Nanobody design against a bacterial DUF4255 protein

Our starting design is a nanobody of 124 residues that the model cannot place reliably on its target, a DUF4255 domain-containing protein from an Omnitrophica bacterium. All the structures and binding effects here are computed, not measured.

The target sequence: MDSAESFEQHLQSLVGETVDQIGWAPILGSAISLYLGERFKFIDPSPRRIPTRSEADRLYGYTYRLHLYLCAWRIQSSEEVILTWNDHRSMEPDTFRSLLKGLEGSTVRDVQFRLPTYDLRIQFSQGLELLTFCDSAGEDNDDYDFEFSVSNFLYEVGPGGRINAEVENRLDLSSPLDESIP

The starting nanobody: QVQLVESVGGLVQPGDSLRLSCAASGPGLGIYVIAWFRQVPGKEREFVSHIPNNGNTKYADSVEGRFTISRDSAKRTVYLQMNTLAPEDTAAYYCAAVDVFDTWEVSPENVDSWGQGTLVTVSS

In silico complex, binder last:
């Protein structure tokens, strides 16, 4: 099975999942993350050295992670553009964060991608959608447009639509997050 | 895990310049912010500068205007150009990798990987 076929199958498994957390801070610039799905214990808990996070956040990772890095992106409704990747340059950080976090609690209704770039279109339950756009033909292997994790599968999409898929030891799927964990 | 190797530091005189490099390697390198920290013996490590993948560089107030952080075209090596060095810049300098998607801040407590450190001495 080639990487595009497995990517499509895993990407489609997002349908029905709810965005639990959005990751962004001013240091990230235009880069954002979406976290969805059930949480399981990390196999390598090295992040436990970060004392400002809850025990759950230090020890338990999300089934789904979507990290957008160098690609352009836009959040919109049928009526207007809500937020774009470029707005971090001039918008007040608290406003940017507030608009971005408007996706939290939204359920994925549909997901599509287009070749050759793997540009994403994710439609959410509240009439919002997230679009990505590859804006570079491909340069350095260290740069990538976005990264998508499903359980212990990782997809890295580089500029120009290069895709790499690998298996990693991220989550212990036998150890789901217990609600008693603070 | 990300591996970080700093260049050799040195002994210099006040007003001199020195350039440090940090060669980075390892899986998932693109998600890390590379930062420089420094430590005077007996004190805690303090932030010097960082360079995010897609945002603006940042500097500690004590070095702003004198130090410049940059990255080569391959983006596997980060440089710290230190100009107008003074005795108070004497310290061990450390390169650090921080996965800010999980922490949303750059501080010594949130560093995933440290380099070995390199000594810079500015004579008085």
């Amino acid at each position: 099975m080639d990487s595009a076929e497995s990517f499509e199958q895993h990407l489609q498994s997002l349908v029905g999942e709810t965005v639990d957390q959005i990751g962004w801070a001013p240091i990230l610039g235009s880069a954002i993350s979406l976290y969805l799905g059930e949480r399981f214990k990390f196999i390598d808990p090295s992040p436990r050295r970060i004392p400002t996070r809850s025990e759950a956040d230090r020890l338990y990772g999300y089934t789904y992670r979507l990290h957008l890095y160098l690609c352009a992106w836009r959040i919109q409704s049928s009526e207007e553009v809500i937020l774009t990747w470029n707005d971090h340059r001039s918008m007040e950080p608290d406003t940017f964060r507030s608009l971005l976090k408007g996706l939290e609690g939204s359920t994925v209704r549909d997901v599509q991608f287009r070749l050759p770039t793997y540009d994403l279109r994710i439609q959410f339950s509240q009439g919002l959608e997230l679009l990505t756009f590859c804006d570079s033909a491909g340069e350095d292997n260290d740069d990538y447009d976005f990264e998508f994790s499903v359980s212990n599968f990782l997809y890295e999409v580089g500029p120009g639509g290069r895709i790499n898929a690998e298996v990693e030891n991220r989550l212990d799927l036998s150890s789901p997050l217990d609600e008693s964990i603070p | 895990q990300v591996q970080l190797v700093e260049s050799v530091g040195g002994l210099v005189q006040p007003g001199d310049s020195l350039r440090l490099s940090c060669a980075a390697s390892g899986p998932g390198l693109g998600i890390y912010v590379i930062a420089w920290f420094r430590q005077v013996p007996g004190k805690e490590r303090e932030f010097v500068s960082h360079i995010p993948n897609n945002g603006n560089t940042k500097y500690a107030d004590s070095v702003e205007g004198r130090f410049t952080i940059s990255r080569d075209s391959a983006k596997r090596t980060v440089y710290l150009q230190m100009n107008t060095l003074a005795p108070e810049d004497t310290a061990a300098y450390y390169c650090a990798a921080v996965d800010v998607f999980d922490t949303w801040e750059v501080s010594p407590e949130n560093v995933d990987s440290w380099g070995q450190g390199t000594l810079v001495t500015v004579s008085s």

Each candidate is built on the best design so far, which we call the reference, and compared with it. Replacements are always in the binder, and they carry forward only when a candidate becomes the reference.

1. We begin in CDR3 with V to E at position 111, and get a poorer predicted binder. Neither version settles on the target, so we have no contacts to explain why.

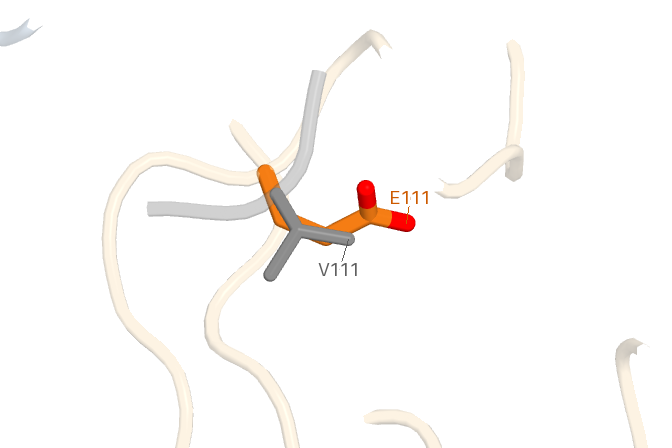
V to E at position 111, with no target residue near enough to draw; close-ups show old side chains gray, new ones orange and target residues blue. Here and below, any dashes link polar atoms that lie close in one sampled model; the description keeps to bonds found in a majority of the models.

2. I to R at position 31, in CDR1, gives a better predicted binder and a new reference. A definite pose appears, with R31 lying against target Y144 and forming a salt bridge to E147. That charge pair, impossible for isoleucine, probably anchors the loop despite the target's positive R65 nearby.

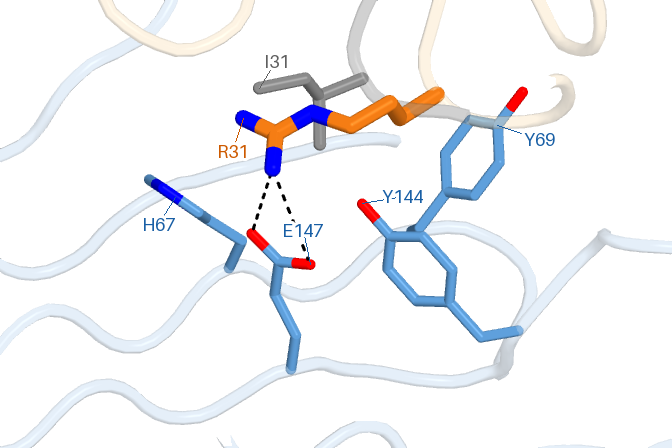
I to R at position 31, with target H67, Y69, Y144 and E147.

3. Next come P to L at position 52 in CDR2 and D to E at position 102 in CDR3. The candidate is predicted to bind more tightly and becomes the reference. Where proline grazes target I27, leucine rests on L28 and Y69. E102 keeps the aspartate's bonds to target R53 and R65, while binder R31 adds salt bridges to E156 and E166. We cannot divide the credit.

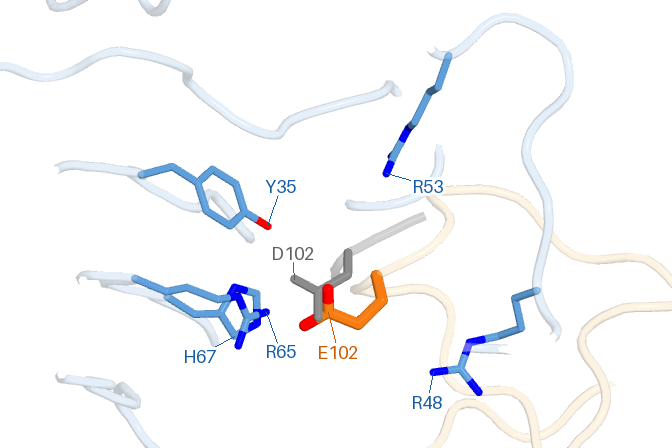
D to E at position 102, with target Y35, R48, R53, R65 and H67.

4. With G to N at position 30, in CDR1, the design is less likely to bind, by the model. Asparagine turns a glancing contact into a hydrogen bond to the target's D142 backbone. However, binder R31 loses target E166, and CDR2 loses packing on Y69 and L70, perhaps outweighing the local gain.

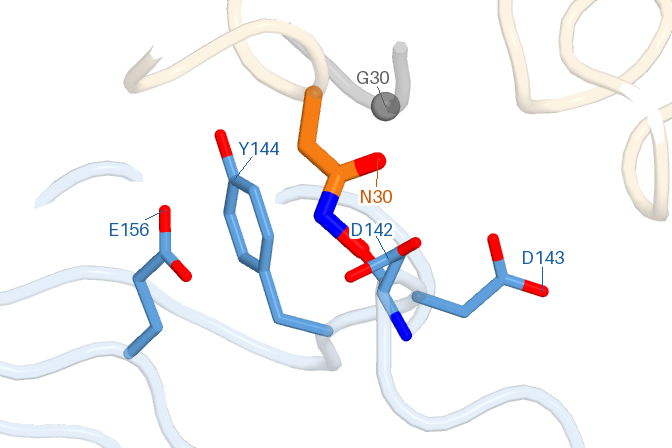
G to N at position 30, beside target D142, D143 and Y144.

5. This candidate combines G to S at position 26 and G to K at position 30 in CDR1 with V to I at position 100 and F to H at position 101 in CDR3. It is predicted to bind more weakly. K30 pairs with target E156, but I100 gives up target I27, and H101 trades packing on L28, A31 and Y69 for mostly polar contacts. Lost hydrophobic contact may be the cost.

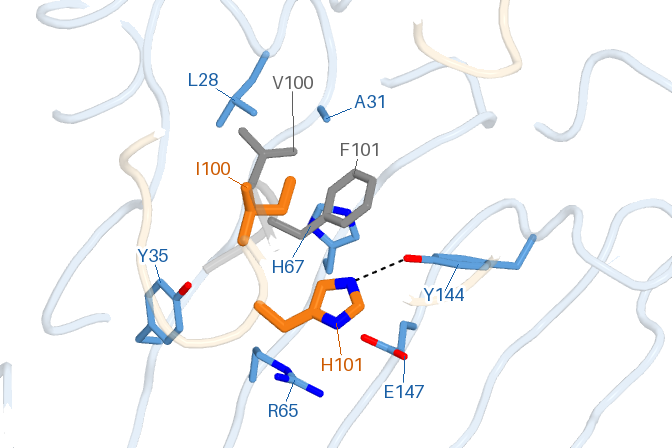
V to I at position 100 and F to H at position 101, near target L28, H67 and E147, with the old binder overlaid on the new pose.

6. Now take G to K at position 28, L to N at position 52, W to R at position 104 and S to R at position 107, spanning all three loops. Together they make a better predicted binder, our new reference. K28 exchanges a backbone bond to target D142 for a salt bridge to E156. N52 swaps leucine's packing for a hydrogen bond to the target's I27 backbone. R104 covers less of the target than tryptophan and R107 hardly reaches it, so the first two replacements look the likelier contributors, though none is isolated.

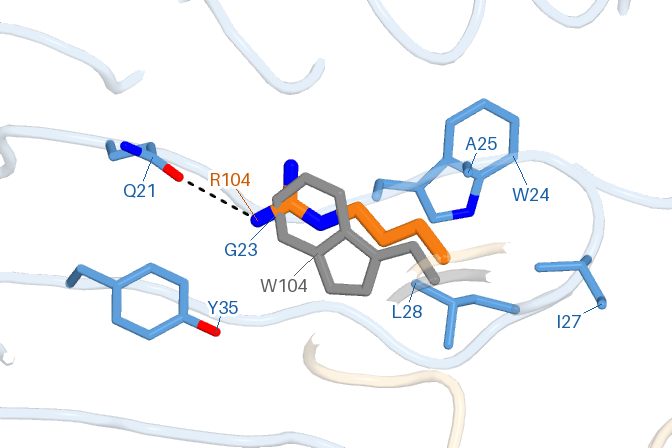
W to R at position 104, with target G23, A25, L28 and Y35.

7. We try K to G at position 28, N to D at position 54, T to A at position 103 and R to P at position 104. Predicted binding is about the same, and the reference stays. In CDR2, D54 gains a salt bridge to target R89, while removing K28 sacrifices the one to E156. Other contacts shift too, and the changes may cancel.

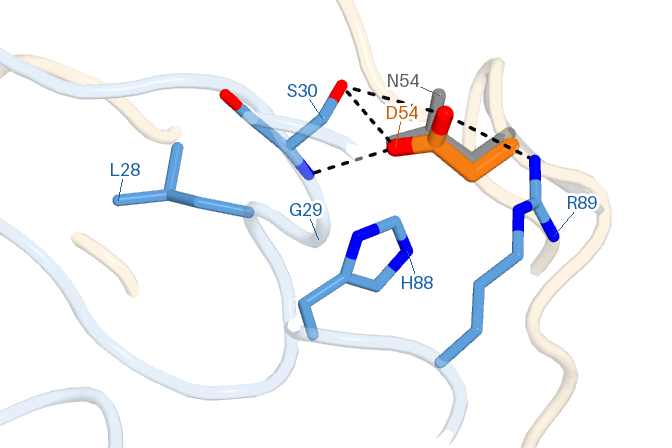
N to D at position 54, with target S30, H88 and R89.

8. G to N at position 26 with N to T at position 54 yields a far poorer predicted binder. Position 26 has little contact to lose, but threonine forfeits asparagine's two hydrogen bonds to target S30 and its packing on H88, the likelier cause. CDR3 also loses contacts with target R48.

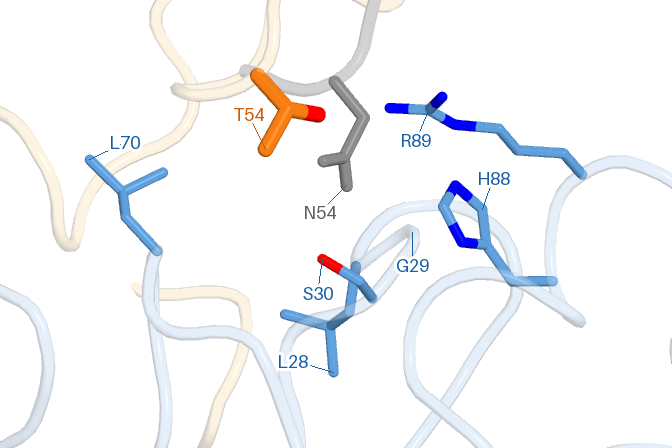
N to T at position 54, near target S30, L70 and H88.

9. G to L at position 26 and F to V at position 101 make the design more likely to bind, by the model, and both carry forward. L26, like glycine, only brushes target D142. V101 keeps target H67 but drops the ring's contacts with L28, A31 and Y69. These contacts do not explain the gain.

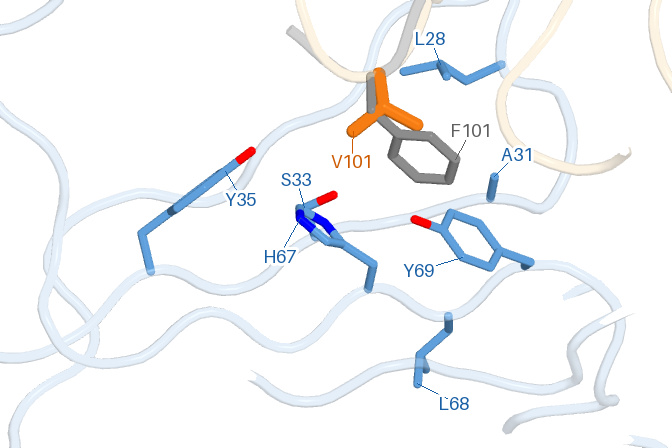
F to V at position 101, with target L28, A31, H67 and Y69.

10. Pairing G to E at position 30 with N to Y at position 53, in CDR2, produces a poorer predicted binder. Tyrosine rests on target L70 just as asparagine does. E30 adds packing but brings its negative charge near target D143, and binder R76 loses its salt bridge to D142. Repulsion may contribute, although neutral asparagine at position 30 also fares poorly, suggesting little tolerance for a side chain.

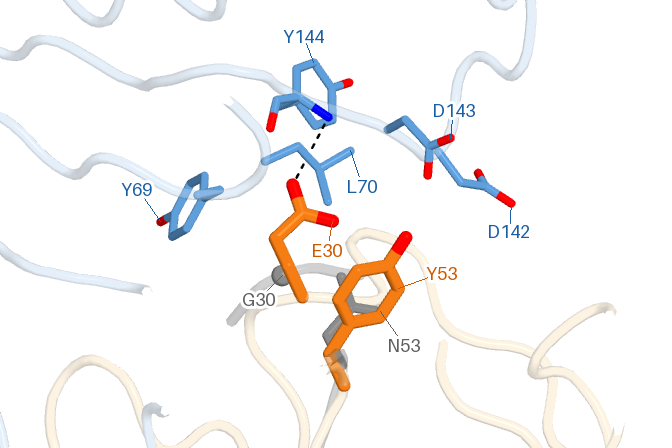
G to E at position 30 and N to Y at position 53, with target Y69, L70 and D143.

11. After N to P at position 52 and R to D at position 104, the design is far less likely to bind, by the model. No reliable pose remains. Proline cannot supply asparagine's hydrogen bond to the target's I27 backbone, and aspartate may be too short to reach Q21 as arginine does. Either could be responsible.

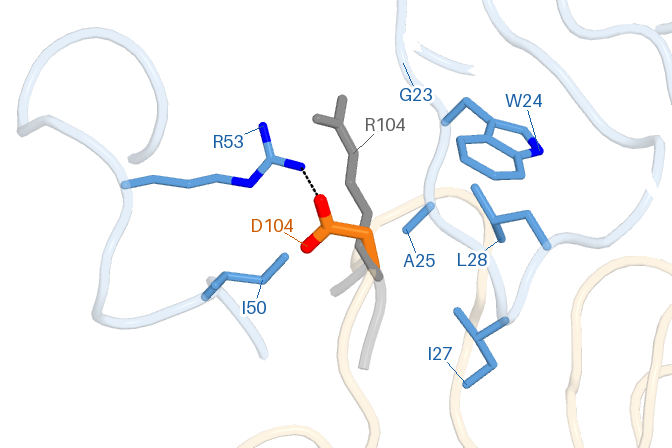
R to D at position 104, with target G23, A25 and R53.

12. Here we have N to F at position 56 in CDR2 and D to Q at position 112 in CDR3. The candidate is predicted to bind more weakly. A hydrogen bond to target H88 gives way to packing on R89, and a salt bridge to target R48 becomes simple contact. Packing seems a poor substitute for these polar bonds.

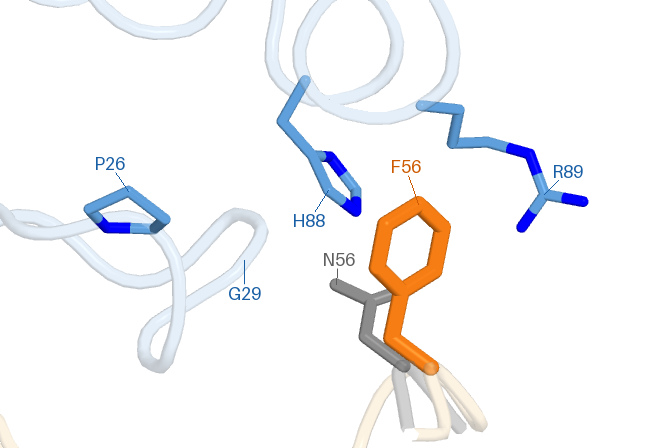
N to F at position 56, beside target H88 and R89.

13. V to L at position 100, alone, makes a far poorer predicted binder. Both side chains lie on target I27 and L28, and binder R104 loses its hydrogen bond to Q21. That hardly explains so large a drop; perhaps anything bigger than valine displaces the loop.

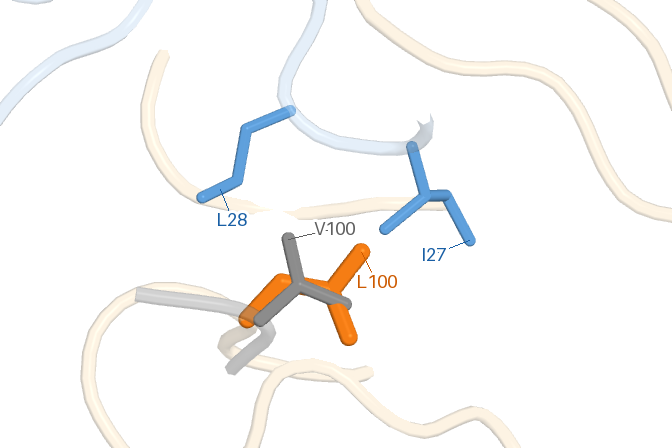
V to L at position 100, against target I27 and L28.

14. By itself, N to D at position 54 leaves predicted binding essentially unchanged, so the reference stands. Aspartate retains the contacts with target S30 and H88 and adds a salt bridge and backbone hydrogen bond to R89. Packing lost elsewhere, on target L70 and A25, may offset this.

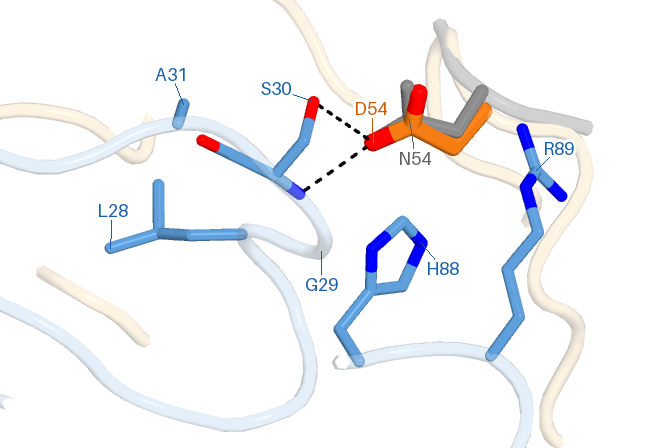
N to D at position 54, among target G29, S30, H88 and R89.

15. We combine N to D at position 54 with N to V at position 110, in CDR3. This candidate is predicted to bind more tightly and becomes the reference. D54 again pairs with target R89, while the backbones of binder K28 and G30 gain bonds to D142 and D143. Only V110 distinguishes this from the previous candidate, yet it merely skims target I50, much as asparagine does, so its contribution is presumably indirect.

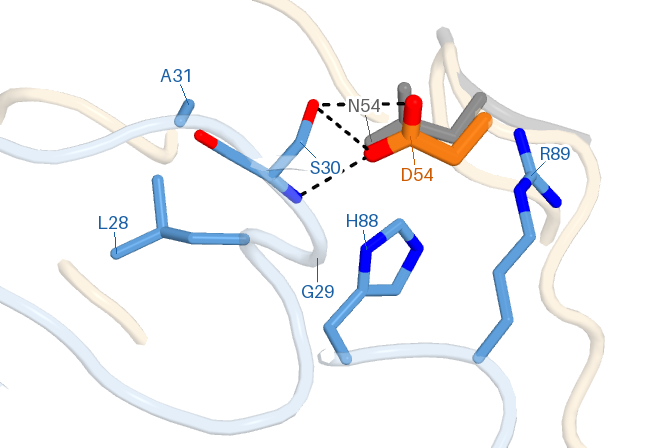
N to D at position 54, with target S30, A31, H88 and R89.

16. Within CDR3, V to K at position 101 and E to D at position 105 give a poorer predicted binder. D105 loses an already faint contact. K101 stays on target H67 and reaches E147, but sits near the positive R65, while binder K28 loses its own bridge to E147. The new salt bridge seems only to displace an existing one.

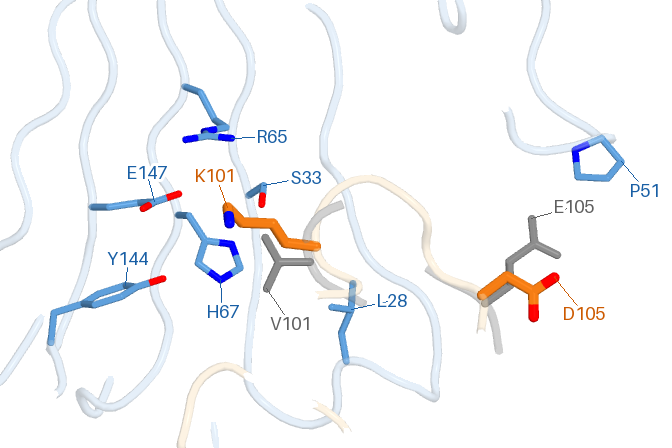
V to K at position 101 and E to D at position 105, with target P51, R65, H67 and E147.

17. With R to W at position 31, the design is predicted to bind far more weakly. Tryptophan still rests on target Y69 and adds a hydrogen bond to Y144, but cannot form the salt bridge to E147. Since arginine also outperforms isoleucine here, positive charge is probably what matters.

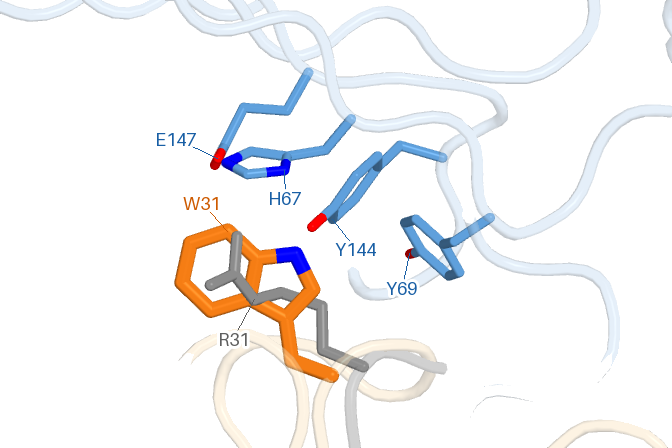
R to W at position 31, with target Y69, Y144 and E147.

18. N to Y at position 53 and E to W at position 105 leave the design much less likely to bind, by the model. The rings turn light contacts into packing on target L70 and P51, but CDR1 loses backbone bonds to D142 and D143, and binder R104 loses Q21. The extra bulk may shift how the nanobody sits.

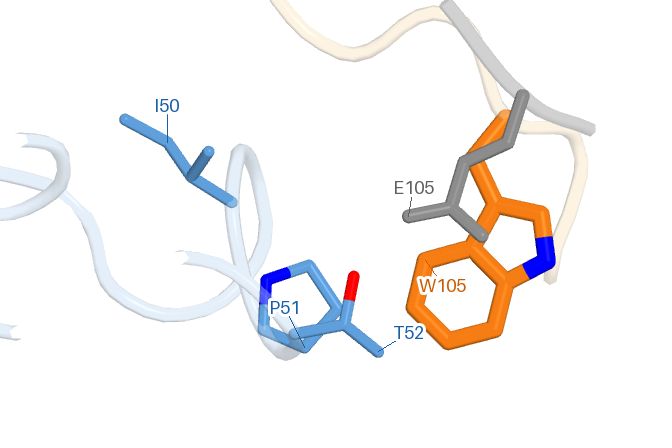
E to W at position 105, beside target I50, P51 and T52.

The best design overall is candidate 15, a far better predicted binder than the start, with a confidently modelled interface. It carries the new residues L26, K28, R31, N52, D54, V101, E102, R104, R107 and V110.

Its sequence: QVQLVESVGGLVQPGDSLRLSCAASLPKLGRYVIAWFRQVPGKEREFVSHINNDGNTKYADSVEGRFTISRDSAKRTVYLQMNTLAPEDTAAYYCAAVDVVETREVRPEVVDSWGQGTLVTVSS

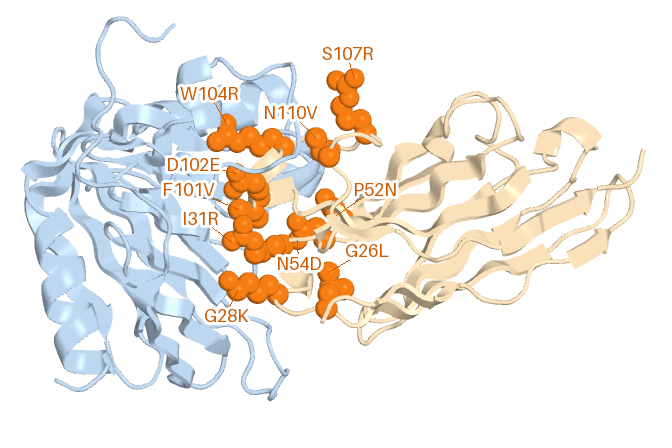
The final complex, with the target pale blue, the binder pale orange and side chains that differ from the start as orange spheres.

So what does this target want? In CDR1, the predictions favor long positive side chains: R31 facing target E147, and K28 facing E147 and E156. They favor glycine at position 30, where the binder's backbone bonds to target D143. In CDR2, they favor small hydrogen-bonding residues, with N52 at the target's I27 backbone and D or N at position 54 meeting S30. In CDR3, they favor compact valines at positions 100 and 101 against target I27, L28 and H67, alongside E102 pairing with target R53 and R104 reaching Q21.

They argue against removing the charge at position 31, enlarging position 100 or adding a side chain at position 30. Less certainly, because these replacements come in combinations, they disfavor threonine at 54, lysine at 101, large rings at 53 and 105, and proline at 52 together with aspartate at 104.